User: The target is the helicase ATP-binding domain of human DHX32, a putative pre-mRNA-splicing RNA helicase, and the binder is a nanobody.

Target: MENLLQNQIVIVSGDAKCGKSAQVPQWCAEYCLSIHYQHGGVICTQVHKQTVVQLALRVADEMDVNIGHEVGYVIPFENCCTNETILRYCTDDMLQREMMSNPFLGSYGVIILDDIHERSIATDVLLGLLKDVLLARPELKLIINSSPHLISKLNSYYGNVPVIEVK

Starting nanobody: EVKLVESGGGLVQPGGSLRLSCAASGFTFSTYLMGWYRQTPGKQRDLVADIDPDGDTNYGDSVKGRFTISRDNTKNTVYLQMNSLKPEDTAVYYCAAQDLDYSGETYWGQGTQVTVSS

Co-folded model of the target and the binder:
Amino acid sequence: MENLLQNQIVIVSGDAKCGKSAQVPQWCAEYCLSIHYQHGGVICTQVHKQTVVQLALRVADEMDVNIGHEVGYVIPFENCCTNETILRYCTDDMLQREMMSNPFLGSYGVIILDDIHERSIATDVLLGLLKDVLLARPELKLIINSSPHLISKLNSYYGNVPVIEVK
Amino acid sequence: EVKLVESGGGLVQPGGSLRLSCAASGFTFSTYLMGWYRQTPGKQRDLVADIDPDGDTNYGDSVKGRFTISRDNTKNTVYLQMNSLKPEDTAVYYCAAQDLDYSGETYWGQGTQVTVSS
């Protein structure tokens, strides 16, 4: 969390077994709570809708909350969120589609891109679009959950950003 | 008032074609995600196809290559062209619309029956 306070972009590294897809969004939700959601809540993307729903349900259970309340998800034609939702999971294409009407994603203070090793077209488009958003919104934080083998590619794209390893 | 009205369903022989239409009103059609889902008795609704405001499409695996979704923003209408129909395609077909803003509000039509039978 210290790196998020001092840096706009942070790469979180670990293999798929380390549980970072469940843990990192919870850390970010605690960060947003610590600043009273001054800049908005958390959005976490995944490539596959089944993974979105499974992670949202798992994280809601781990946080001891009901799905749709503090933790929710949005996938095509299914919205399981309310105005109480502070941690949202969605597919990467749904976040890209939201940017069509909200190009600066003003409802979010932290954006988490997960599952980037799947190399979806929407993920690549998001990486490009978010560079401009981050320039326009210095308060916005970007976290990239990455496998270790992609770190050098991400560094070439965003520059030398901090990498946190999770075991 | 959001309204989605499906039409074009009916009975067709295997190998045949149908074109479904969904006329929309009560929202800014050009900014919404539009789609078709289908449901057979006793099963959950399955994605058939969707199309975003830029015209990018997704299809369910079982219909890819046979069905085509399109939209006409001047007529506030989304279409589903269904070719090479199979008995497995028999279902009630629902039109859906989702606001792509933060609210994510989703609306459903009443459905139209498609039956593929010899």

Where does the nanobody sit?

Model: It covers target loop residue Phe77, a helix bearing Arg97 and Met100, and strand residues Asn79 and Arg88. All structures and binding effects here are computed predictions, not laboratory measurements. Numbering is sequential along each chain and follows no antibody scheme.

User: The starting design is the baseline. Trial 1 makes Q98F and G104Y in CDR3. Binder Gln98 rests against target Phe77 and hydrogen-bonds to its backbone, while binder Gly104 grazes target Asn79. Is the interaction likely to be reinforced?

Model: No, it is probably undermined, and no reliable pose is predicted. Phenylalanine cannot make glutamine's hydrogen bond, but either edit could be responsible.

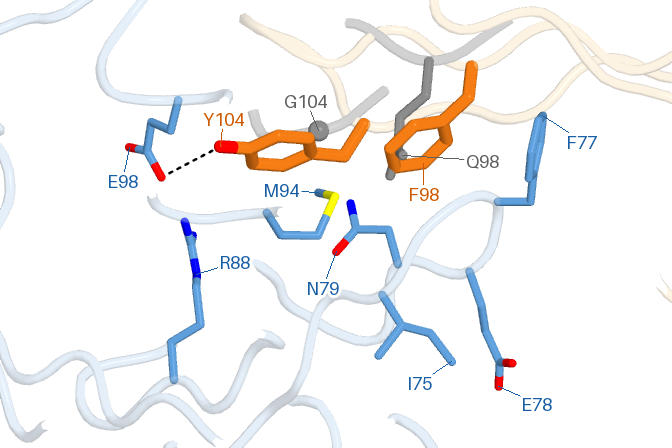
Q98F and G104Y, with old side chains gray, new ones orange and target residues, including Phe77 and Asn79, blue. Only one of the repeated predictions is pictured each time, with dashes for its possible hydrogen bonds; the text goes by what most predictions agree on, which may be fewer bonds.

User: Trial 2 pairs A96T with Q98Y, at CDR3 positions that both contact target Phe77. Are they tolerated without loss of affinity?

Model: No, predicted affinity is lost, and the nanobody's placement becomes uncertain. The larger side chains may crowd target Phe77.

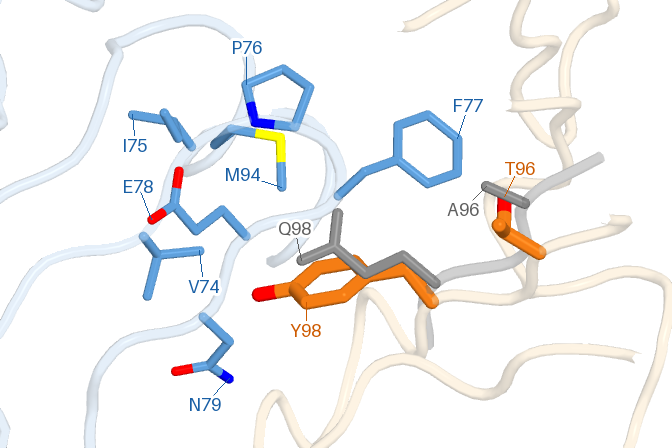
A96T and Q98Y near target Ile75, Pro76 and Phe77.

User: Trial 3 makes A97Y and G104L in CDR3, where the old residues brush target Phe77 and Asn79, respectively. Does this sacrifice binding strength?

Model: Yes, modelled strength is sacrificed, with no dependable pose. One or both positions may lack room for bulk.

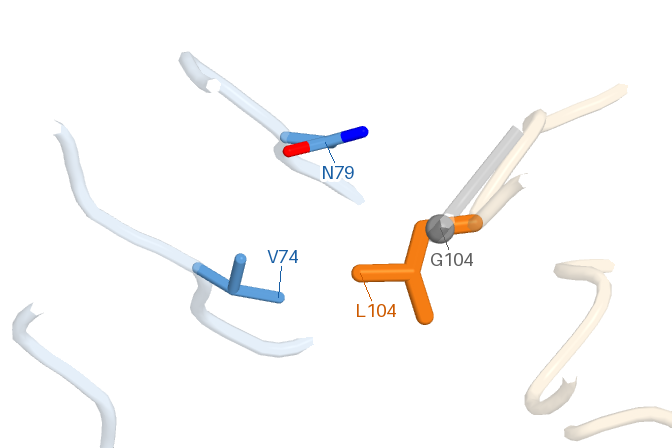
G104L beside target Val74 and Asn79.

User: Trial 4 makes A97M alone, replacing that same alanine at the edge of target Phe77. Is the interaction likely to be reinforced?

Model: No, it is predicted to weaken, and no clear pose emerges. Such a marginal contact doesn't explain the loss, though methionine might disturb the base of CDR3.

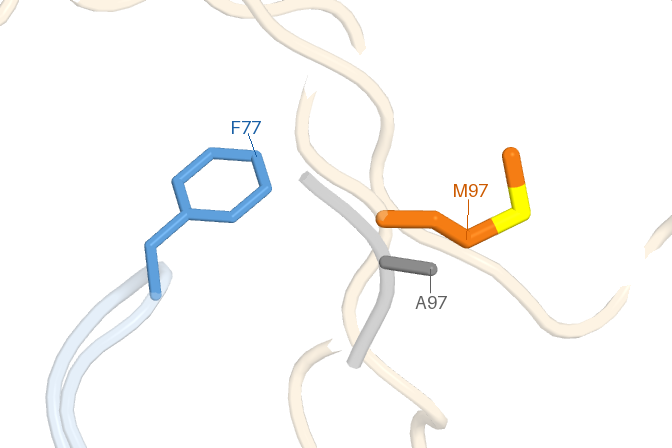
A97M with target Phe77.

User: Trial 5 makes D101E and S103N in CDR3. Binder Asp101 skims target Ser101 and Asn102, and binder Ser103 hydrogen-bonds through its backbone to target Asn79. Is the pair tolerated?

Model: Yes, and predicted affinity even improves, so both edits enter the baseline. Binder Glu101 remains peripheral, while binder Asn103 hydrogen-bonds to target Asn83 and Arg88. Its amide reaches farther than serine's hydroxyl, which may help, but neither edit is tested alone.

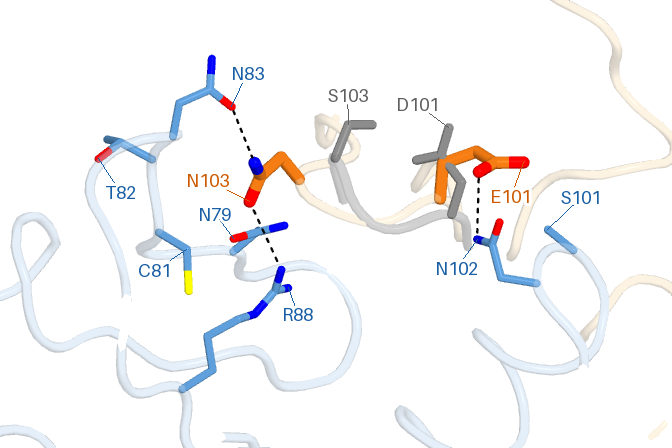
D101E and S103N with target Asn79, Asn83, Arg88, Ser101 and Asn102.

User: Trial 6 makes D54G in CDR2, removing a side chain that leans on target Met100. Does it sacrifice strength?

Model: No, computed strength is about the same, and the baseline stays. Glycine hardly reaches target Met100, and contacts from binder Leu33 to target Pro76 and binder Trp108 to target Phe77 drop away. The aspartate appears dispensable.

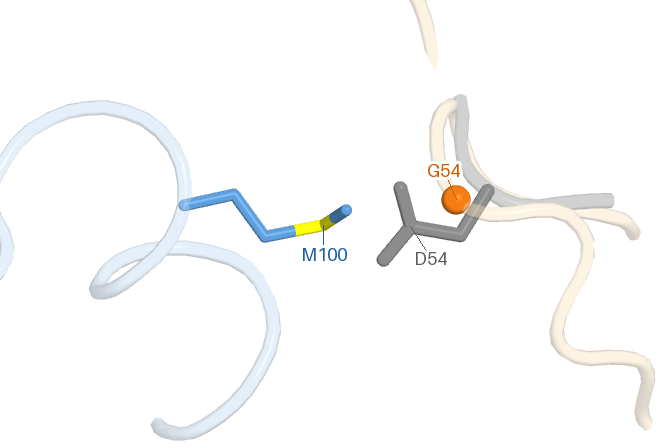
D54G beside target Met100.

User: Trial 7 combines D50Q and Q98L. Binder Asp50, in CDR2, touches target Phe77 and forms a salt bridge with target Arg97. Binder Gln98 bonds to the target's Phe77 backbone. Is reinforcement likely?

Model: No, predicted binding is severely undermined, with no trustworthy pose. Removing both a charge pair and a hydrogen bond plausibly costs the nanobody its anchoring.

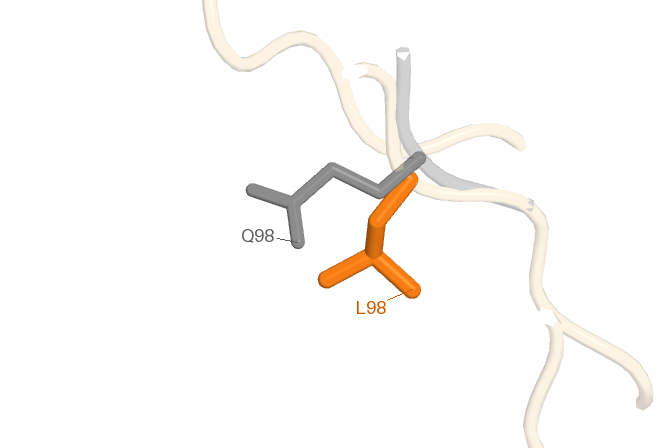
Q98L, with the old binder laid onto the new pose.

User: Trial 8 makes L33W in CDR1 and T106M in CDR3. The leucine contacts target Pro76, Phe77 and Arg97, and the threonine also meets Phe77. Are these tolerated?

Model: No, much of the predicted affinity is lost, and the pose is unresolved. The space around target Phe77 may be too tight for the pair.

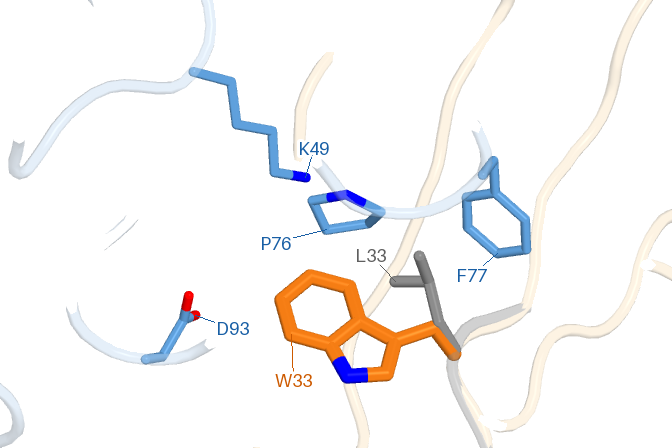
L33W with target Pro76, Phe77 and Asp93, the old binder overlaid on the new pose.

User: Trial 9 makes Y102F in CDR3, where tyrosine lies against target Arg88, Ser107 and Tyr108. Does removing its hydroxyl sacrifice strength?

Model: Yes, modelled strength falls. Phenylalanine keeps those neighbours, and binder Glu101 and Asn103 gain hydrogen bonds to target Ser101 and the Thr82 backbone, respectively. Binder Asp52 loses its packing against target Arg97. The hydroxyl may suit this polar patch, but the contacts give no clear explanation.

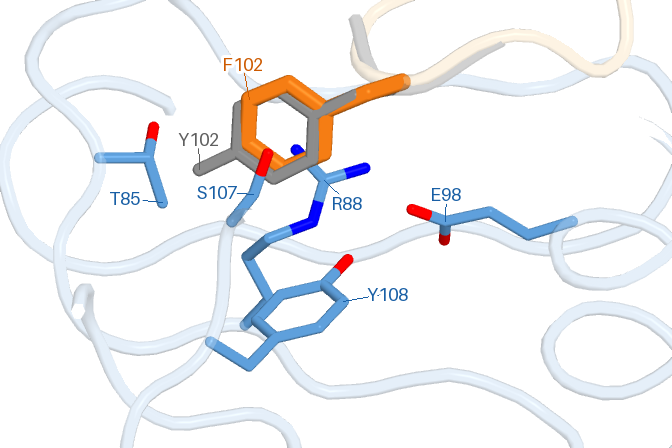
Y102F among target Arg88, Ser107 and Tyr108.

User: Trial 10 makes D50F and N103W. The aspartate meets target Phe77 and Arg97, and the asparagine bonds to target Asn83 and Arg88. Is the interaction likely to be reinforced?

Model: No, it is predicted to be undermined. Binder Phe50 contacts target Pro76, Phe77 and Arg97, and binder Trp103 spreads across target residues including Val74, Arg88 and Met94. This added packing apparently fails to repay the lost salt bridge and side-chain hydrogen bonds.

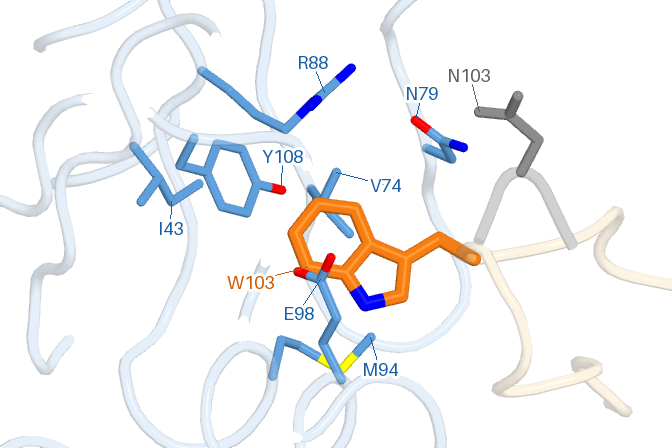
N103W with target Val74, Arg88 and Met94, the old binder overlaid on the new pose.

User: Trial 11 makes G35V in CDR1, where glycine only just reaches target Phe77. Is it tolerated?

Model: No, computed affinity drops sharply, and no convincing pose remains. Having no side chain, glycine may leave space that the target's ring needs.

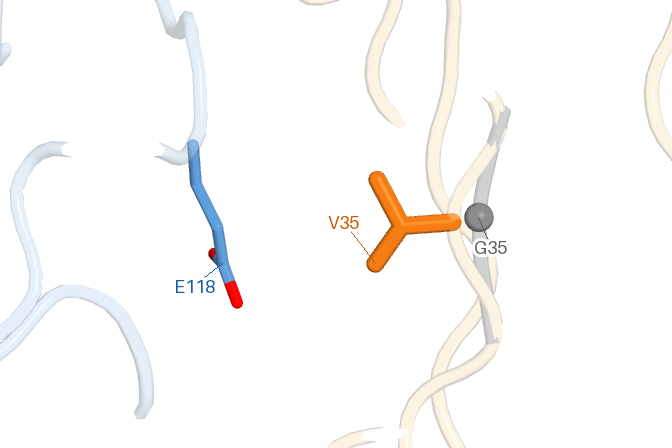
G35V with target Glu118, the old binder overlaid on the new pose.

User: Trial 12 makes Y102P, replacing the CDR3 ring that rests on target Arg88, Ser107 and Tyr108. Does it sacrifice strength?

Model: No, predicted strength improves greatly, and the edit joins the baseline. Binder Pro102 contacts target Glu98, and its backbone hydrogen-bonds to target Asn79 and Arg88. Binder Gln98 gains a bond to the target's Ile75 backbone, binder Glu101 bonds to target Ser101, and binder Asn103 meets target Thr82. Proline restricts backbone motion, so it may hold CDR3 in a shape that aligns these groups.

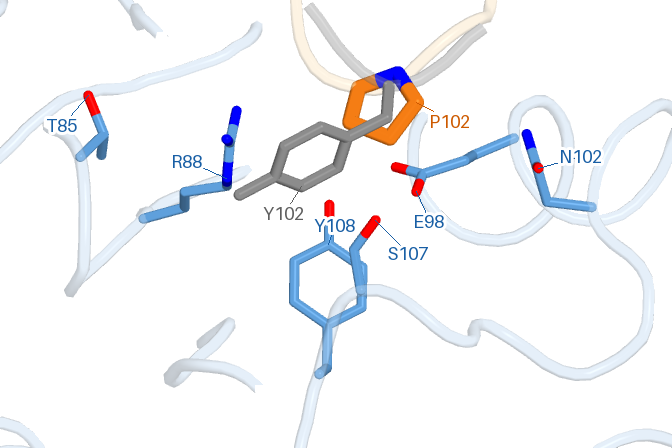
Y102P with target Arg88, Glu98, Ser107 and Tyr108.

User: Trial 13 makes E101G and E105K in CDR3. Binder Glu101 hydrogen-bonds to target Ser101 and Asn102, while binder Glu105 has no consistent partner. Is reinforcement likely?

Model: No, binding is likely left as is, and the baseline stays. The glycine makes only glancing contacts, the lysine finds no steady partner, and binder Asp52 loses touch with target Met100. The missing hydrogen bonds may be worth little, perhaps because water can replace them.

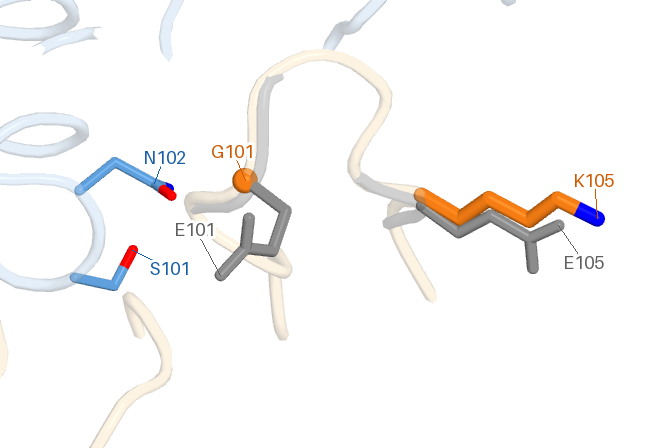
E101G and E105K with target Ser101 and Asn102.

User: Trial 14 makes P53V in CDR2, where proline sits against target Met100. Is it tolerated?

Model: No, predicted affinity is lost. Valine still meets target Met100, but binder Asp52 and Asp54 no longer do, and binder Glu101 loses its bond to target Ser101. Proline probably shapes the turn that presents its neighbours.

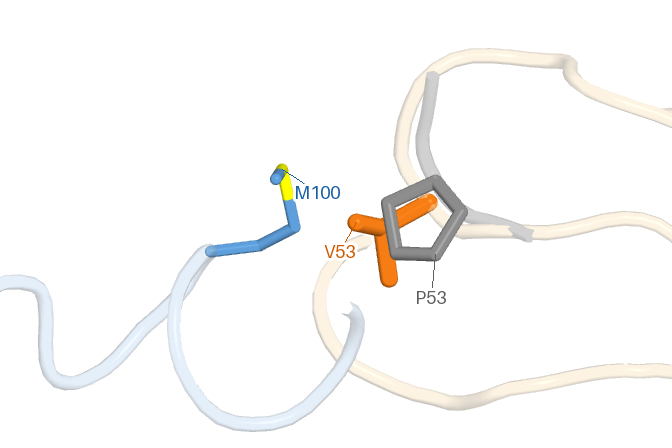
P53V beside target Met100.

User: Trial 15 makes A97W and P102D. The alanine grazes target Phe77, while the proline touches target Glu98 and bonds through its backbone to target Asn79 and Arg88. Is strength sacrificed?

Model: Yes, modelled strength falls steeply, with no credible pose. Bulk at the base of CDR3, a looser loop or repulsion from target Glu98 could each contribute.

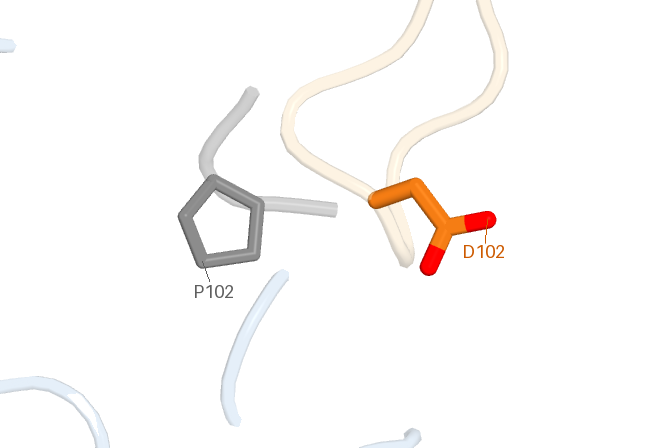
P102D, with the old binder laid onto the new pose.

User: Trial 16 makes D99E and T106V in CDR3. Binder Asp99 has no lasting target contact, while binder Thr106 touches target Phe77 and hydrogen-bonds to its backbone. Is the interaction likely to be reinforced?

Model: Yes, it is predicted to be reinforced, and both edits enter the baseline. Binder Val106 nestles against target Phe77 and Glu78, while binder Glu99 still lacks a partner. Target Ser101 now bonds to the backbone of binder Leu100 instead of binder Glu101. Valine is threonine's size but nonpolar, which may suit the aromatic ring, though the two edits' effects cannot be separated.

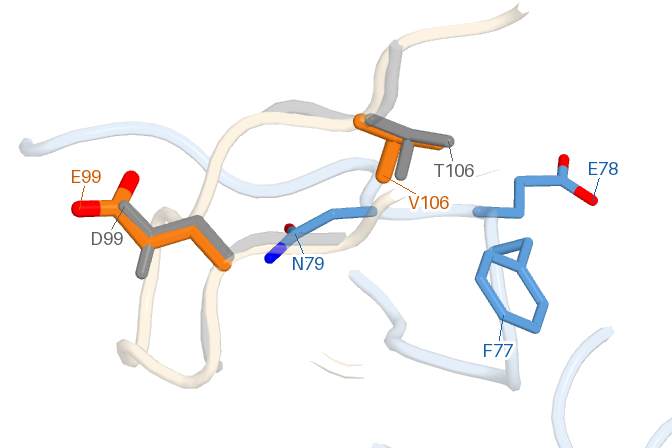
D99E and T106V with target Phe77, Glu78 and Asn79.

User: Trial 17 makes P53L and Q98W. The proline contacts target Met100, and the glutamine lies against target Phe77, bonding to its backbone and that of target Ile75. Are they tolerated?

Model: No, expected affinity falls heavily, and the placement is uncertain. An altered CDR2 turn and the loss of glutamine's bonds are both plausible causes.

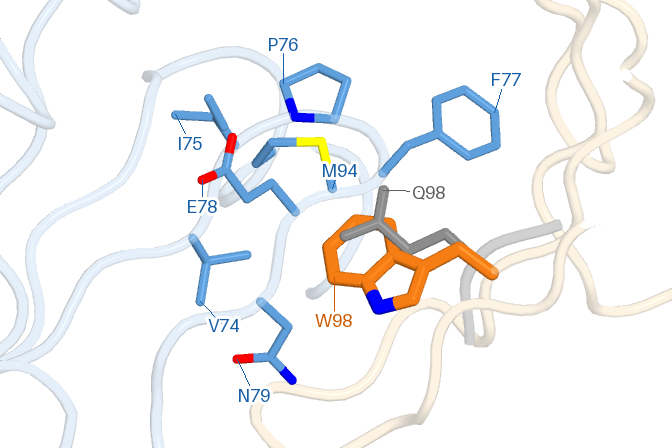
Q98W near target Ile75, Pro76 and Phe77.

User: Trial 18 makes L33W alone, where leucine now contacts target Phe77 and Arg97. Does it sacrifice strength?

Model: Yes, a great deal of predicted strength, and no reliable pose is found. Tryptophan here is damaging by itself, probably because it overfills the space beside target Phe77.

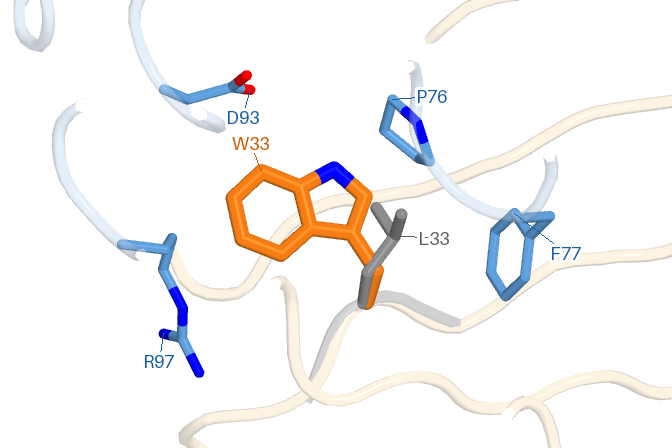
L33W with target Pro76, Phe77 and Arg97, the old binder overlaid on the new pose.

User: Trial 19 makes Q98L and N103T. The glutamine bonds to the target backbone at Ile75 and Phe77, while the asparagine touches target Thr82 and bonds to target Asn83 and Arg88. Is reinforcement likely?

Model: No, computed binding is greatly undermined, and the pose is unsettled. Leucine's side chain cannot hydrogen-bond and threonine has less reach, so both attachments may suffer.

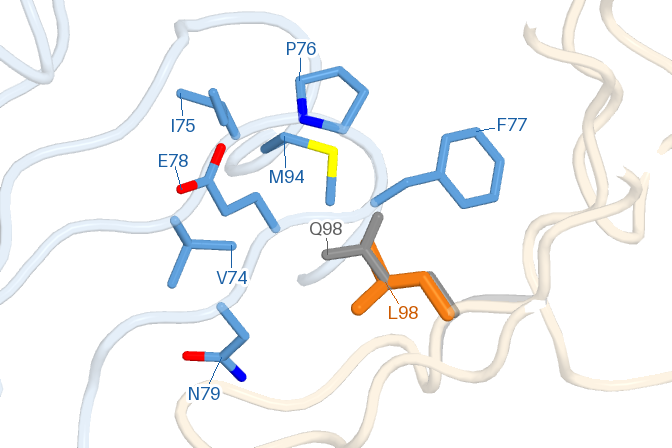
Q98L near target Ile75, Phe77 and Asn79.

User: Which design is best overall?

Model: The baseline from trial 16, carrying D99E, D101E, Y102P, S103N and T106V. It has a confidently modelled interface and is predicted to bind far better than the start.

Final nanobody: EVKLVESGGGLVQPGGSLRLSCAASGFTFSTYLMGWYRQTPGKQRDLVADIDPDGDTNYGDSVKGRFTISRDNTKNTVYLQMNSLKPEDTAVYYCAAQELEPNGEVYWGQGTQVTVSS

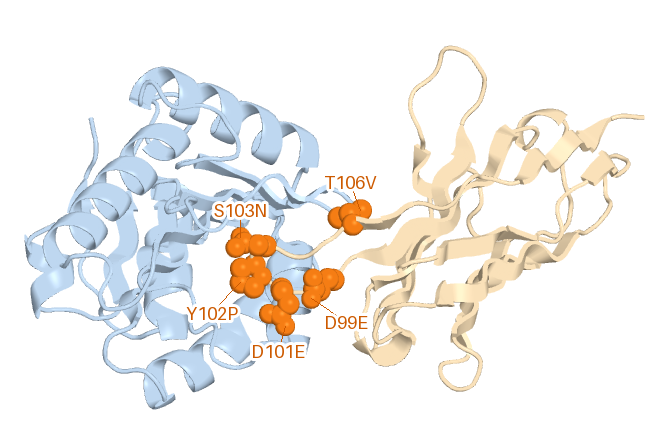
The final complex, with the target pale blue, the binder pale orange and side chains that differ from the start as orange spheres.

User: What does this target want from a binder?

Model: The predictions favor a snug cradle for target Phe77, built from binder Leu33, Tyr37, Asp50, Ala96, Gln98, Val106 and Trp108. Within it, the acidic Asp50 pairs with target Arg97, and the Gln98 amide bonds to the target backbone. Every design replacing either fares worse or probably worse, though always with a second edit present.

They also favor proline at binder position 53, beside target Met100, and especially at binder position 102, whose backbone meets target Asn79 and Arg88. An amide at binder position 103 appears to suit target Asn83 and Arg88, while binder positions 54, 101 and 105 seem forgiving.

The predictions argue against adding bulk at binder positions 33, 35 and 97, and against trading the polar anchors for hydrophobic side chains, even when those touch more of the target.